# Fitting an antibody to a tail assembly chaperone

A lone tryptophan stands on one helix of the site considered here, among arginines, glutamates and hydrophobic side chains. The target is a tail assembly chaperone, possibly just one domain of it, and the binder is an antibody Fv. All structures and binding outcomes here are computed predictions, with no affinity measurements behind them.

Target sequence: MTAKFKLVPGGTFKHNVEIPMAGTDELQKLEFVFKRLNTDELKDVQKNFQTRVEELDEQYKTTALSATERDEILRPYMVEYVLAVAEGWELKDEFGAENLAVLLVNYPRAFEAISIQYQRELWSIRQKP

Starting design: VH: EVQLQQSGPELVQPGASVKISCKTSGYFFFFLAFHWVKQSHGKSLEWIGGIFAFLFEISYKQSFKDKATLTVDKSSSTAYMELNSLTSEDSAVYYCATDPYPYWGQGTLVTVSA VL: DILLTQSPAILSVSPGERVSFSCRASQSISTSAHWFQQRINGSPRLLIEYTSTLESGIPSRFSGSGSGTDFTLTINSVESEDIADYYCQQYSLDLTTFGSGTKLEIK

Backbone model:
Amino acid sequence: MTAKFKLVPGGTFKHNVEIPMAGTDELQKLEFVFKRLNTDELKDVQKNFQTRVEELDEQYKTTALSATERDEILRPYMVEYVLAVAEGWELKDEFGAENLAVLLVNYPRAFEAISIQYQRELWSIRQKP
Amino acid sequence: EVQLQQSGPELVQPGASVKISCKTSGYFFFFLAFHWVKQSHGKSLEWIGGIFAFLFEISYKQSFKDKATLTVDKSSSTAYMELNSLTSEDSAVYYCATDPYPYWGQGTLVTVSA
Amino acid sequence: DILLTQSPAILSVSPGERVSFSCRASQSISTSAHWFQQRINGSPRLLIEYTSTLESGIPSRFSGSGSGTDFTLTINSVESEDIADYYCQQYSLDLTTFGSGTKLEIK
């Protein structure tokens, strides 16, 4: 039987994201089904999002935005980022743009947690012998 | 080899301020969190605070909230920490470190002398 | 604030011996314990994240275990290059604490 090497592995992997919640020091865990992006795919996702941030900052460089106002404007793009790197979660709530927006509104640090922990797990996979 | 390059050592008077820089490659700057850590001579590592560069979200250890100010400059891919109202207790080596990629700067020695 | 207590303060062992470093948290941190190495005049280097996940490039003689409040870093067979200070860390996005450290010496 020939070895089954796949030049383009694709697929998904499951990983728990630890998300802060107000009123407790205990991190909440939420399992996502993440896409196994290659280096170029991840760079494209990150560059697209970075472009949106840069456009916002250029548009408002002479106008003061609060951190809250900036986050509200960016939230649809944060949802787009999560949809680009993940395709599901363990919740019974349907995974998609609407419920991701609800997550980000109720858990303000969720985007940071998802972004950092996805990248860390993807980094670990790439470096594993 | 990826490294964080910190500014050089500082010898300062009590009551002064110092601003330490931490320069990184700009390519991944927005998707990093930058953390600052204090290490007094012969002592353990002490977390000062962190900044998520994309959102400018800043967290401080409570004891450093009035001592340290964290900022980032996107155009130079540089993170900064300013320490104010320096006393001899602030004499230490200060490190920057990143997340998710666990890189550390070489450290910046701050010496506060009368 | 979570306090991380490391013991002992100094470990002195011979090359090739197995050594274990202890870290105790003042309250449960689940598996959010990380381990760092700092050689003389060096910056800290991450060895293990999330209790037991070995970082890329770290020799397999290093391993981690534990949960809740008690965590252990183990070097299966100590080498001279392992002379360093070792720190445990509790990490969350908002709250980060380092342990008191354990110095490893080679006899």

Residues are numbered sequentially along each chain, not by an antibody scheme. Each trial alters the working design, the best so far, and is compared with it.

## Trial 1

Heavy-chain Phe31Val in CDR-H1, with Asp99Gln and Pro102Asp in CDR-H3, is predicted to bind far worse, and all are dropped. Beforehand, heavy-chain Phe31 rests against target Gln46, Phe49 and Tyr81, Asp99 forms a salt bridge with target Arg120, and Pro102 grazes target Trp123. The variant has no reliable pose. Valine's shorter reach and glutamine's lack of charge are plausible costs, but the replacements cannot be judged separately.

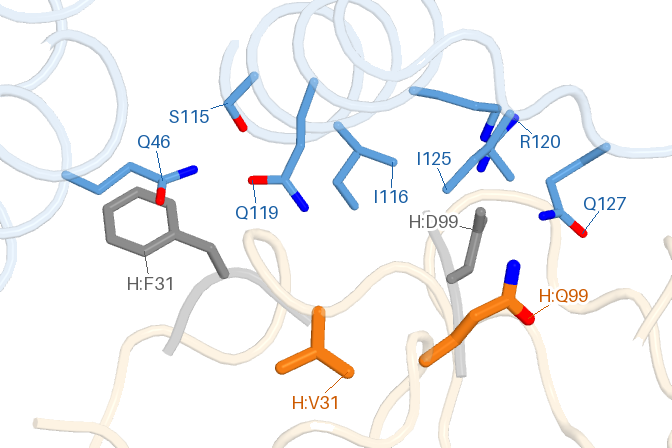
Heavy-chain Phe31Val and Asp99Gln near target Gln46, Gln119 and Arg120, with old side chains gray, new ones orange and target residues blue. These views use one predicted model apiece and draw its polar contacts as dashes; the text goes by what most predictions agree on, which may be fewer bonds.

## Trial 2

Light-chain Asp94Thr, in CDR-L3, ranks higher and enters the working design. Aspartate's salt bridge with target Arg109 gives way to threonine packing against Arg109 and Pro20, both in target loops. Light-chain Leu93 loses a backbone hydrogen bond to Arg109, while light-chain Glu49 gains a hydrogen bond to target Ser124. Since heavy-chain Glu57 already pairs with that arginine, a small neutral side chain may be more useful here than another acid.

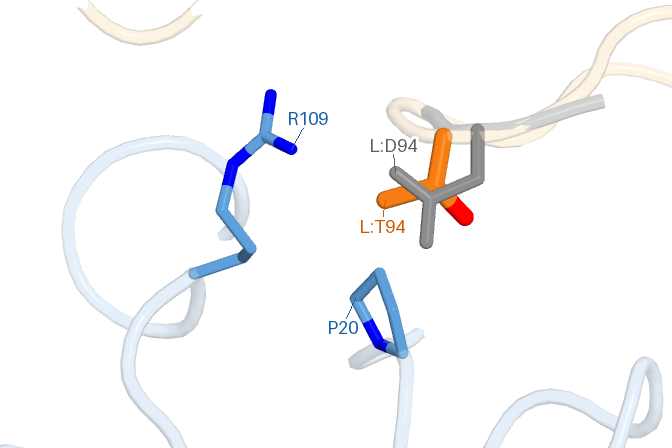
Light-chain Asp94Thr beside target Pro20 and Arg109.

## Trial 3

Heavy-chain Phe52Gly and Glu57Pro in CDR-H2, with light-chain Ser56Asp in CDR-L2, rank far lower and are discarded. Glycine loses the ring's packing on target Glu112 and Ile116. Proline still touches target Arg109 but cannot form a salt bridge, and aspartate loses serine's hold on target Gln127. The pose shifts and other hydrogen bonds break, so the damage may be shared.

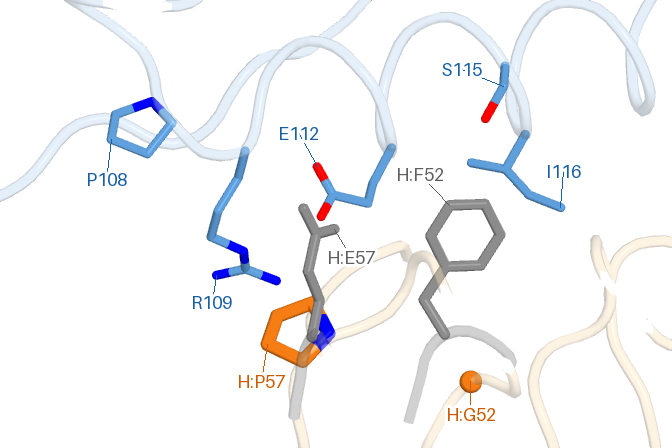
Heavy-chain Glu57Pro and Phe52Gly with target Arg109, Glu112 and Ile116.

## Trial 4

Heavy-chain Pro100Lys in CDR-H3, light-chain Ser56Asp in CDR-L2 and light-chain Ser92Phe in CDR-L3 are together expected to hurt badly, and none is kept. The proline originally nestles against target Ile116, Gln119 and Arg120, while the serines touch target Gln127 and Leu27, respectively. No trustworthy pose emerges afterward. Lysine may put an unwelcome positive charge beside Arg120, though that effect is not isolated.

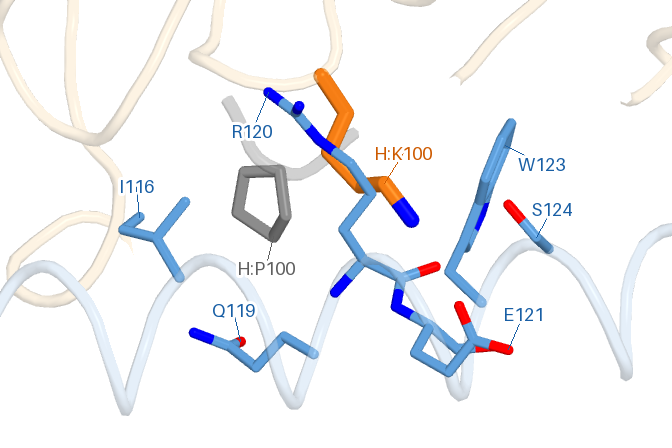
Heavy-chain Pro100Lys, laid onto the earlier design's pose, near target Ile116, Gln119 and Arg120.

## Trial 5

With heavy-chain Tyr27Asn in CDR-H1, plus Phe52Lys and Glu57Asp in CDR-H2, the design is predicted to bind far more weakly, so the working design stands. The tyrosine only brushes target Gln119, but the phenylalanine covers target Glu112 and Ile116, and the glutamate pairs with target Arg109. The variant cannot be placed with confidence. Losing the ring or shortening the acid could each matter: like Trial 3, this trial changes both together.

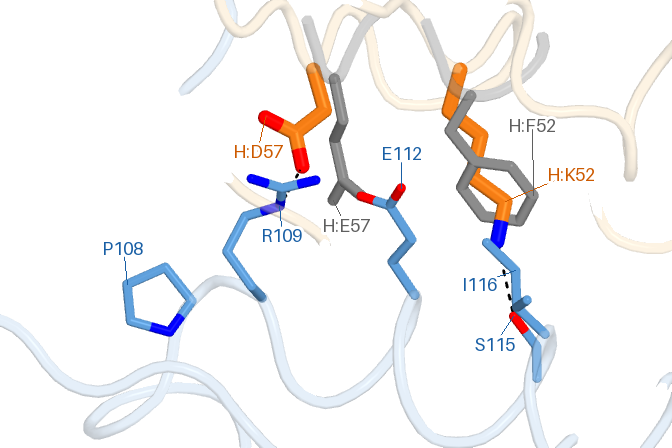
Heavy-chain Phe52Lys and Glu57Asp near target Arg109, Glu112 and Ile116.

## Trial 6

Heavy-chain Leu32Gln in CDR-H1, heavy-chain Phe54Gly in CDR-H2 and light-chain Ser30Glu in CDR-L1 are predicted to bind better as a set, and all carry forward. Heavy-chain position 32 has no lasting contact before or after. Position 54 loses its backbone hydrogen bond to target Arg70 and now only skims that residue and Val53. Light-chain Glu30 turns serine's hydrogen bond with target Lys29 into a salt bridge, and heavy-chain Phe31 gains packing on target Phe111. The charge pair is an appealing explanation, but no replacement can take sole credit.

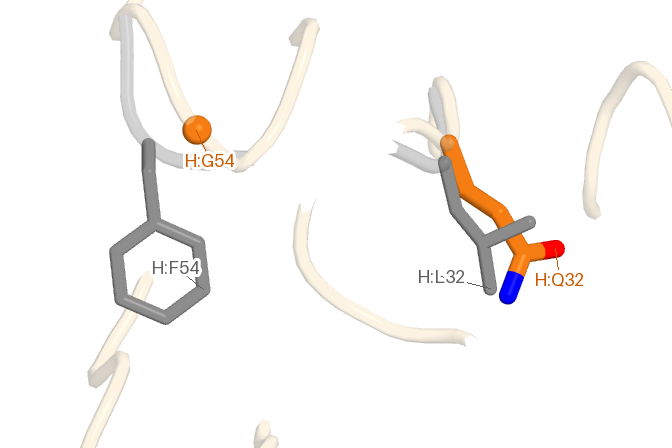
Heavy-chain Phe54Gly and Leu32Gln, with no target residue close enough to be drawn.

## Trial 7

Heavy-chain Phe31Leu, in CDR-H1, ranks about level and is not adopted. Leucine keeps the packing on target Gln46, Phe49, Tyr81 and Phe111 and the backbone hydrogen bond to Gln119, but misses Ser115. This largely aromatic patch appears to accept a sizeable hydrophobic side chain without requiring a ring.

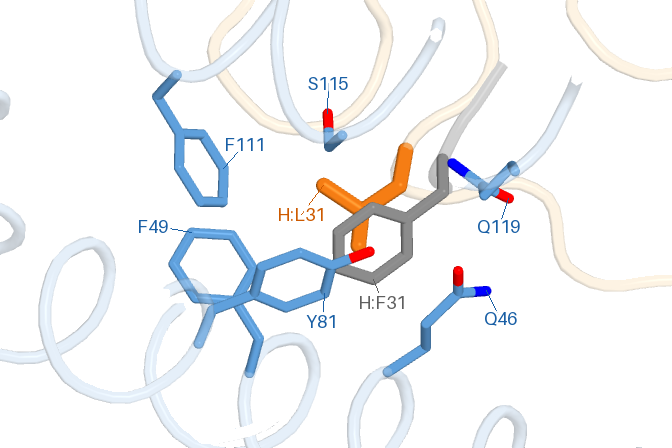
Heavy-chain Phe31Leu among target Gln46, Phe49, Tyr81 and Phe111.

## Trial 8

Heavy-chain Phe30Leu, also in CDR-H1, leaves predicted binding essentially unchanged and is set aside. Leucine still lies against target Gln50 and Val53 but no longer reaches Phe49. New packing elsewhere, including heavy-chain Phe52 on target Phe111, may offset the loss.

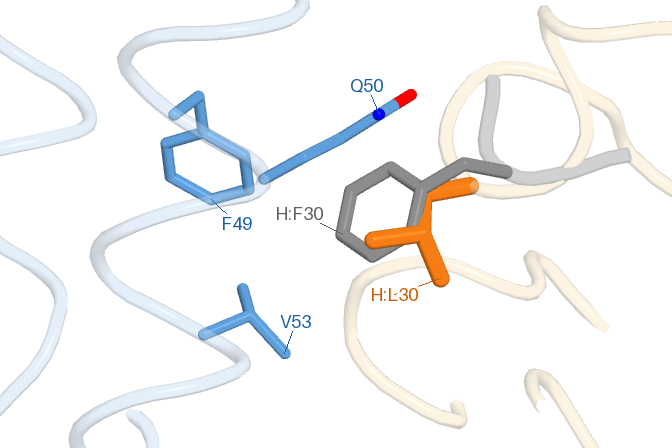
Heavy-chain Phe30Leu beside target Phe49, Gln50 and Val53.

## Trial 9

Combining heavy-chain Phe30Leu and Phe31Leu with light-chain Leu95Ser in CDR-L3 gives about the same rank, and the working design stays. The new leucines retain most of the CDR-H1 packing, although Leu30 misses target Phe49 and Leu31 misses target Tyr81 and Ser115. Serine gives up only a faint touch on target Asp25. Even together, then, the two rings seem replaceable by leucine.

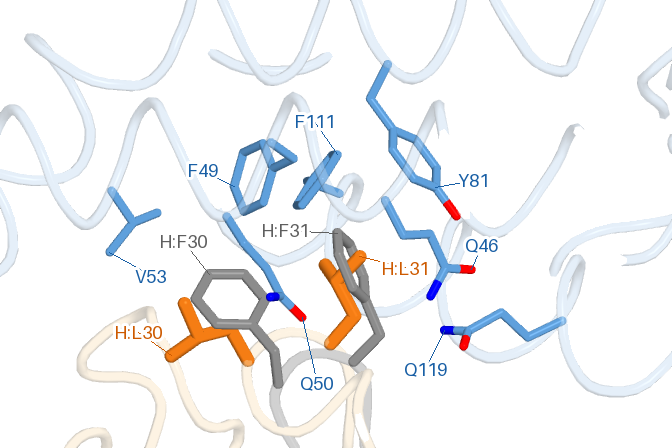
Heavy-chain Phe31Leu and Phe30Leu with target Phe49, Val53, Tyr81 and Phe111.

## Trial 10

Heavy-chain Phe30Pro in CDR-H1, heavy-chain Gly54Arg in CDR-H2 and light-chain Thr94Ile in CDR-L3 rank much lower and are dropped. Beforehand, the phenylalanine packs on target Phe49, Gln50 and Val53, the glycine lies near target Arg70, and the threonine touches target Pro20. With no dependable pose afterward, the cause is uncertain. Proline could distort its loop, and arginine could crowd the interface or repel Arg70.

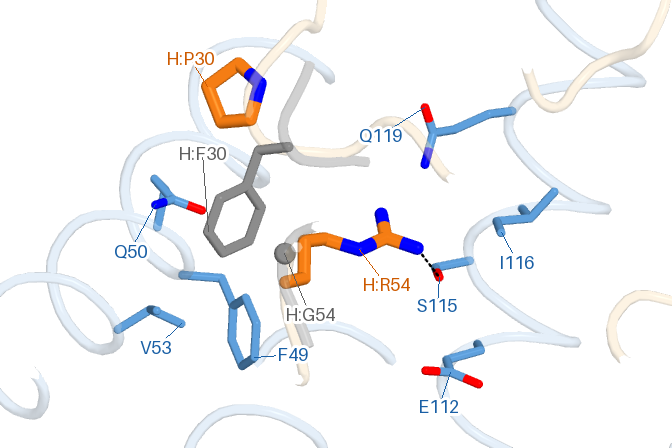
Heavy-chain Gly54Arg and Phe30Pro near target Phe49, Val53, Glu112 and Ile116.

## Trial 11

Light-chain Ser32Lys, in CDR-L1, makes no clear difference to predicted binding and is not kept. A glancing contact with Glu18, on a target strand, becomes a salt bridge. However, light-chain Glu30 now sits close to that same acid, and the repulsion may cancel the gain.

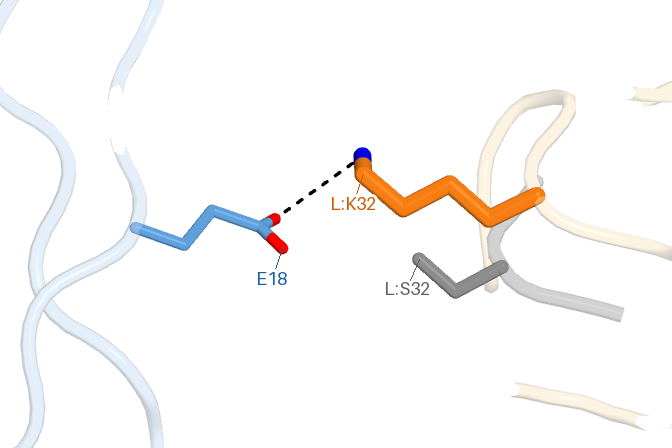
Light-chain Ser32Lys beside target Glu18.

## Trial 12

Heavy-chain Phe28Asn, in CDR-H1, is expected to help and joins the working design. The phenylalanine has no persistent target contact, and asparagine just brushes target Gln46 and Gln50. Such faint contacts hardly explain the result. A small amide may simply suit this polar edge better than an unengaged hydrophobic ring.

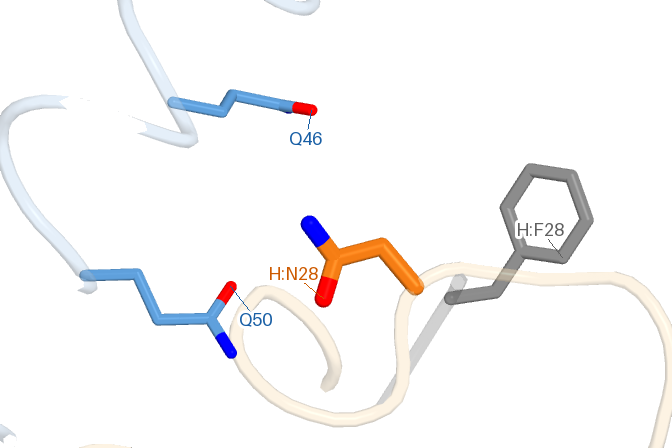
Heavy-chain Phe28Asn near target Gln46 and Gln50.

## Trial 13

Light-chain Ser32Arg, in CDR-L1, ranks roughly even with the working design, which keeps its serine. That serine, now hydrogen-bonded to target Glu18, gives way to a salt bridge plus packing on target Glu18 and Leu27. As with lysine, light-chain Glu30 ends up near Glu18, perhaps offsetting the attraction.

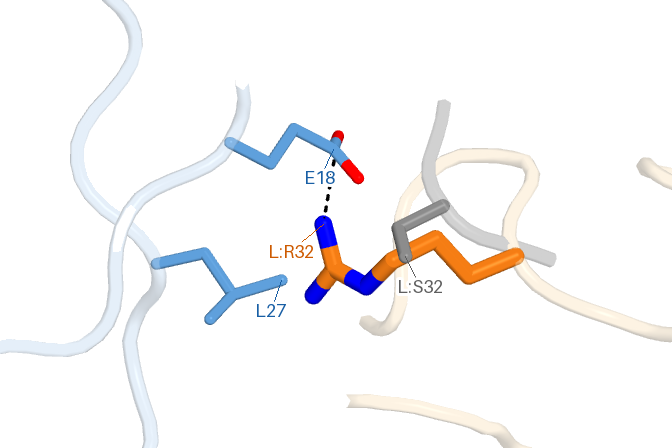
Light-chain Ser32Arg with target Glu18 and Leu27.

## Trial 14

Heavy-chain Pro102Leu, in CDR-H3, is predicted to bind worse and is discarded. Neither side chain holds a steady contact with the target, but heavy-chain Pro100 loses its packing on target Gln119. The effect is probably indirect, with the rigid proline helping to shape the loop.

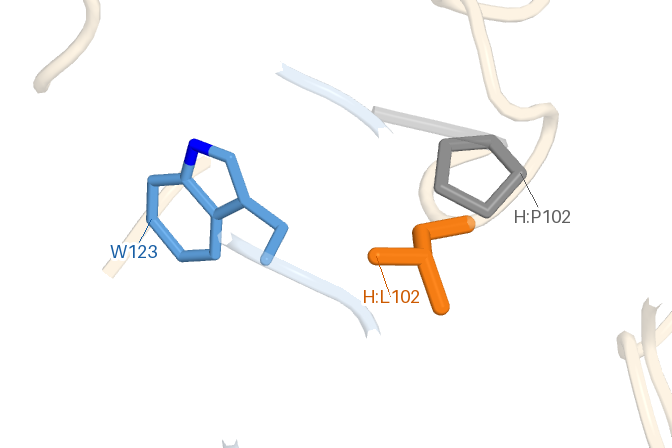
Heavy-chain Pro102Leu near target Trp123.

## The final design

The best design comes from Trial 12 and carries heavy-chain Phe28Asn, Leu32Gln and Phe54Gly with light-chain Ser30Glu and Asp94Thr. It is predicted to bind far better than the start, and its interface is modelled with confidence.

Final design: VH: EVQLQQSGPELVQPGASVKISCKTSGYNFFFQAFHWVKQSHGKSLEWIGGIFAGLFEISYKQSFKDKATLTVDKSSSTAYMELNSLTSEDSAVYYCATDPYPYWGQGTLVTVSA VL: DILLTQSPAILSVSPGERVSFSCRASQSIETSAHWFQQRINGSPRLLIEYTSTLESGIPSRFSGSGSGTDFTLTINSVESEDIADYYCQQYSLTLTTFGSGTKLEIK

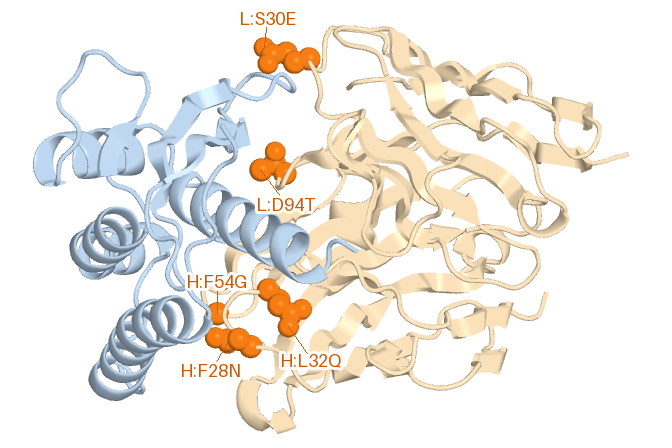
The whole final complex, with the target pale blue, the binder pale orange and side chains that differ from the start as orange spheres.

## What this target wants

The predictions favor sizeable hydrophobic side chains at heavy-chain positions 30 and 31, against the target helices around Phe49, with phenylalanine and leucine serving about equally. The favored design also keeps heavy-chain Phe52 and Pro100 on target Ile116, and heavy-chain Tyr101 on target Trp123. Acids meet the target's basic residues: heavy-chain Glu57 at Arg109, heavy-chain Asp99 and light-chain Glu49 at Arg120, and light-chain Glu30 at Lys29. These supporting roles are inferred from the poses and, at most, from combined replacements.

Single replacements favor threonine over aspartate at light-chain 94, asparagine over phenylalanine at heavy-chain 28, and proline over leucine at heavy-chain 102. An extra salt bridge is no guarantee, since a positive charge at light-chain 32 brings no predicted gain. Above all, the predictions argue against disrupting the hydrophobic packing and arginine pairings together.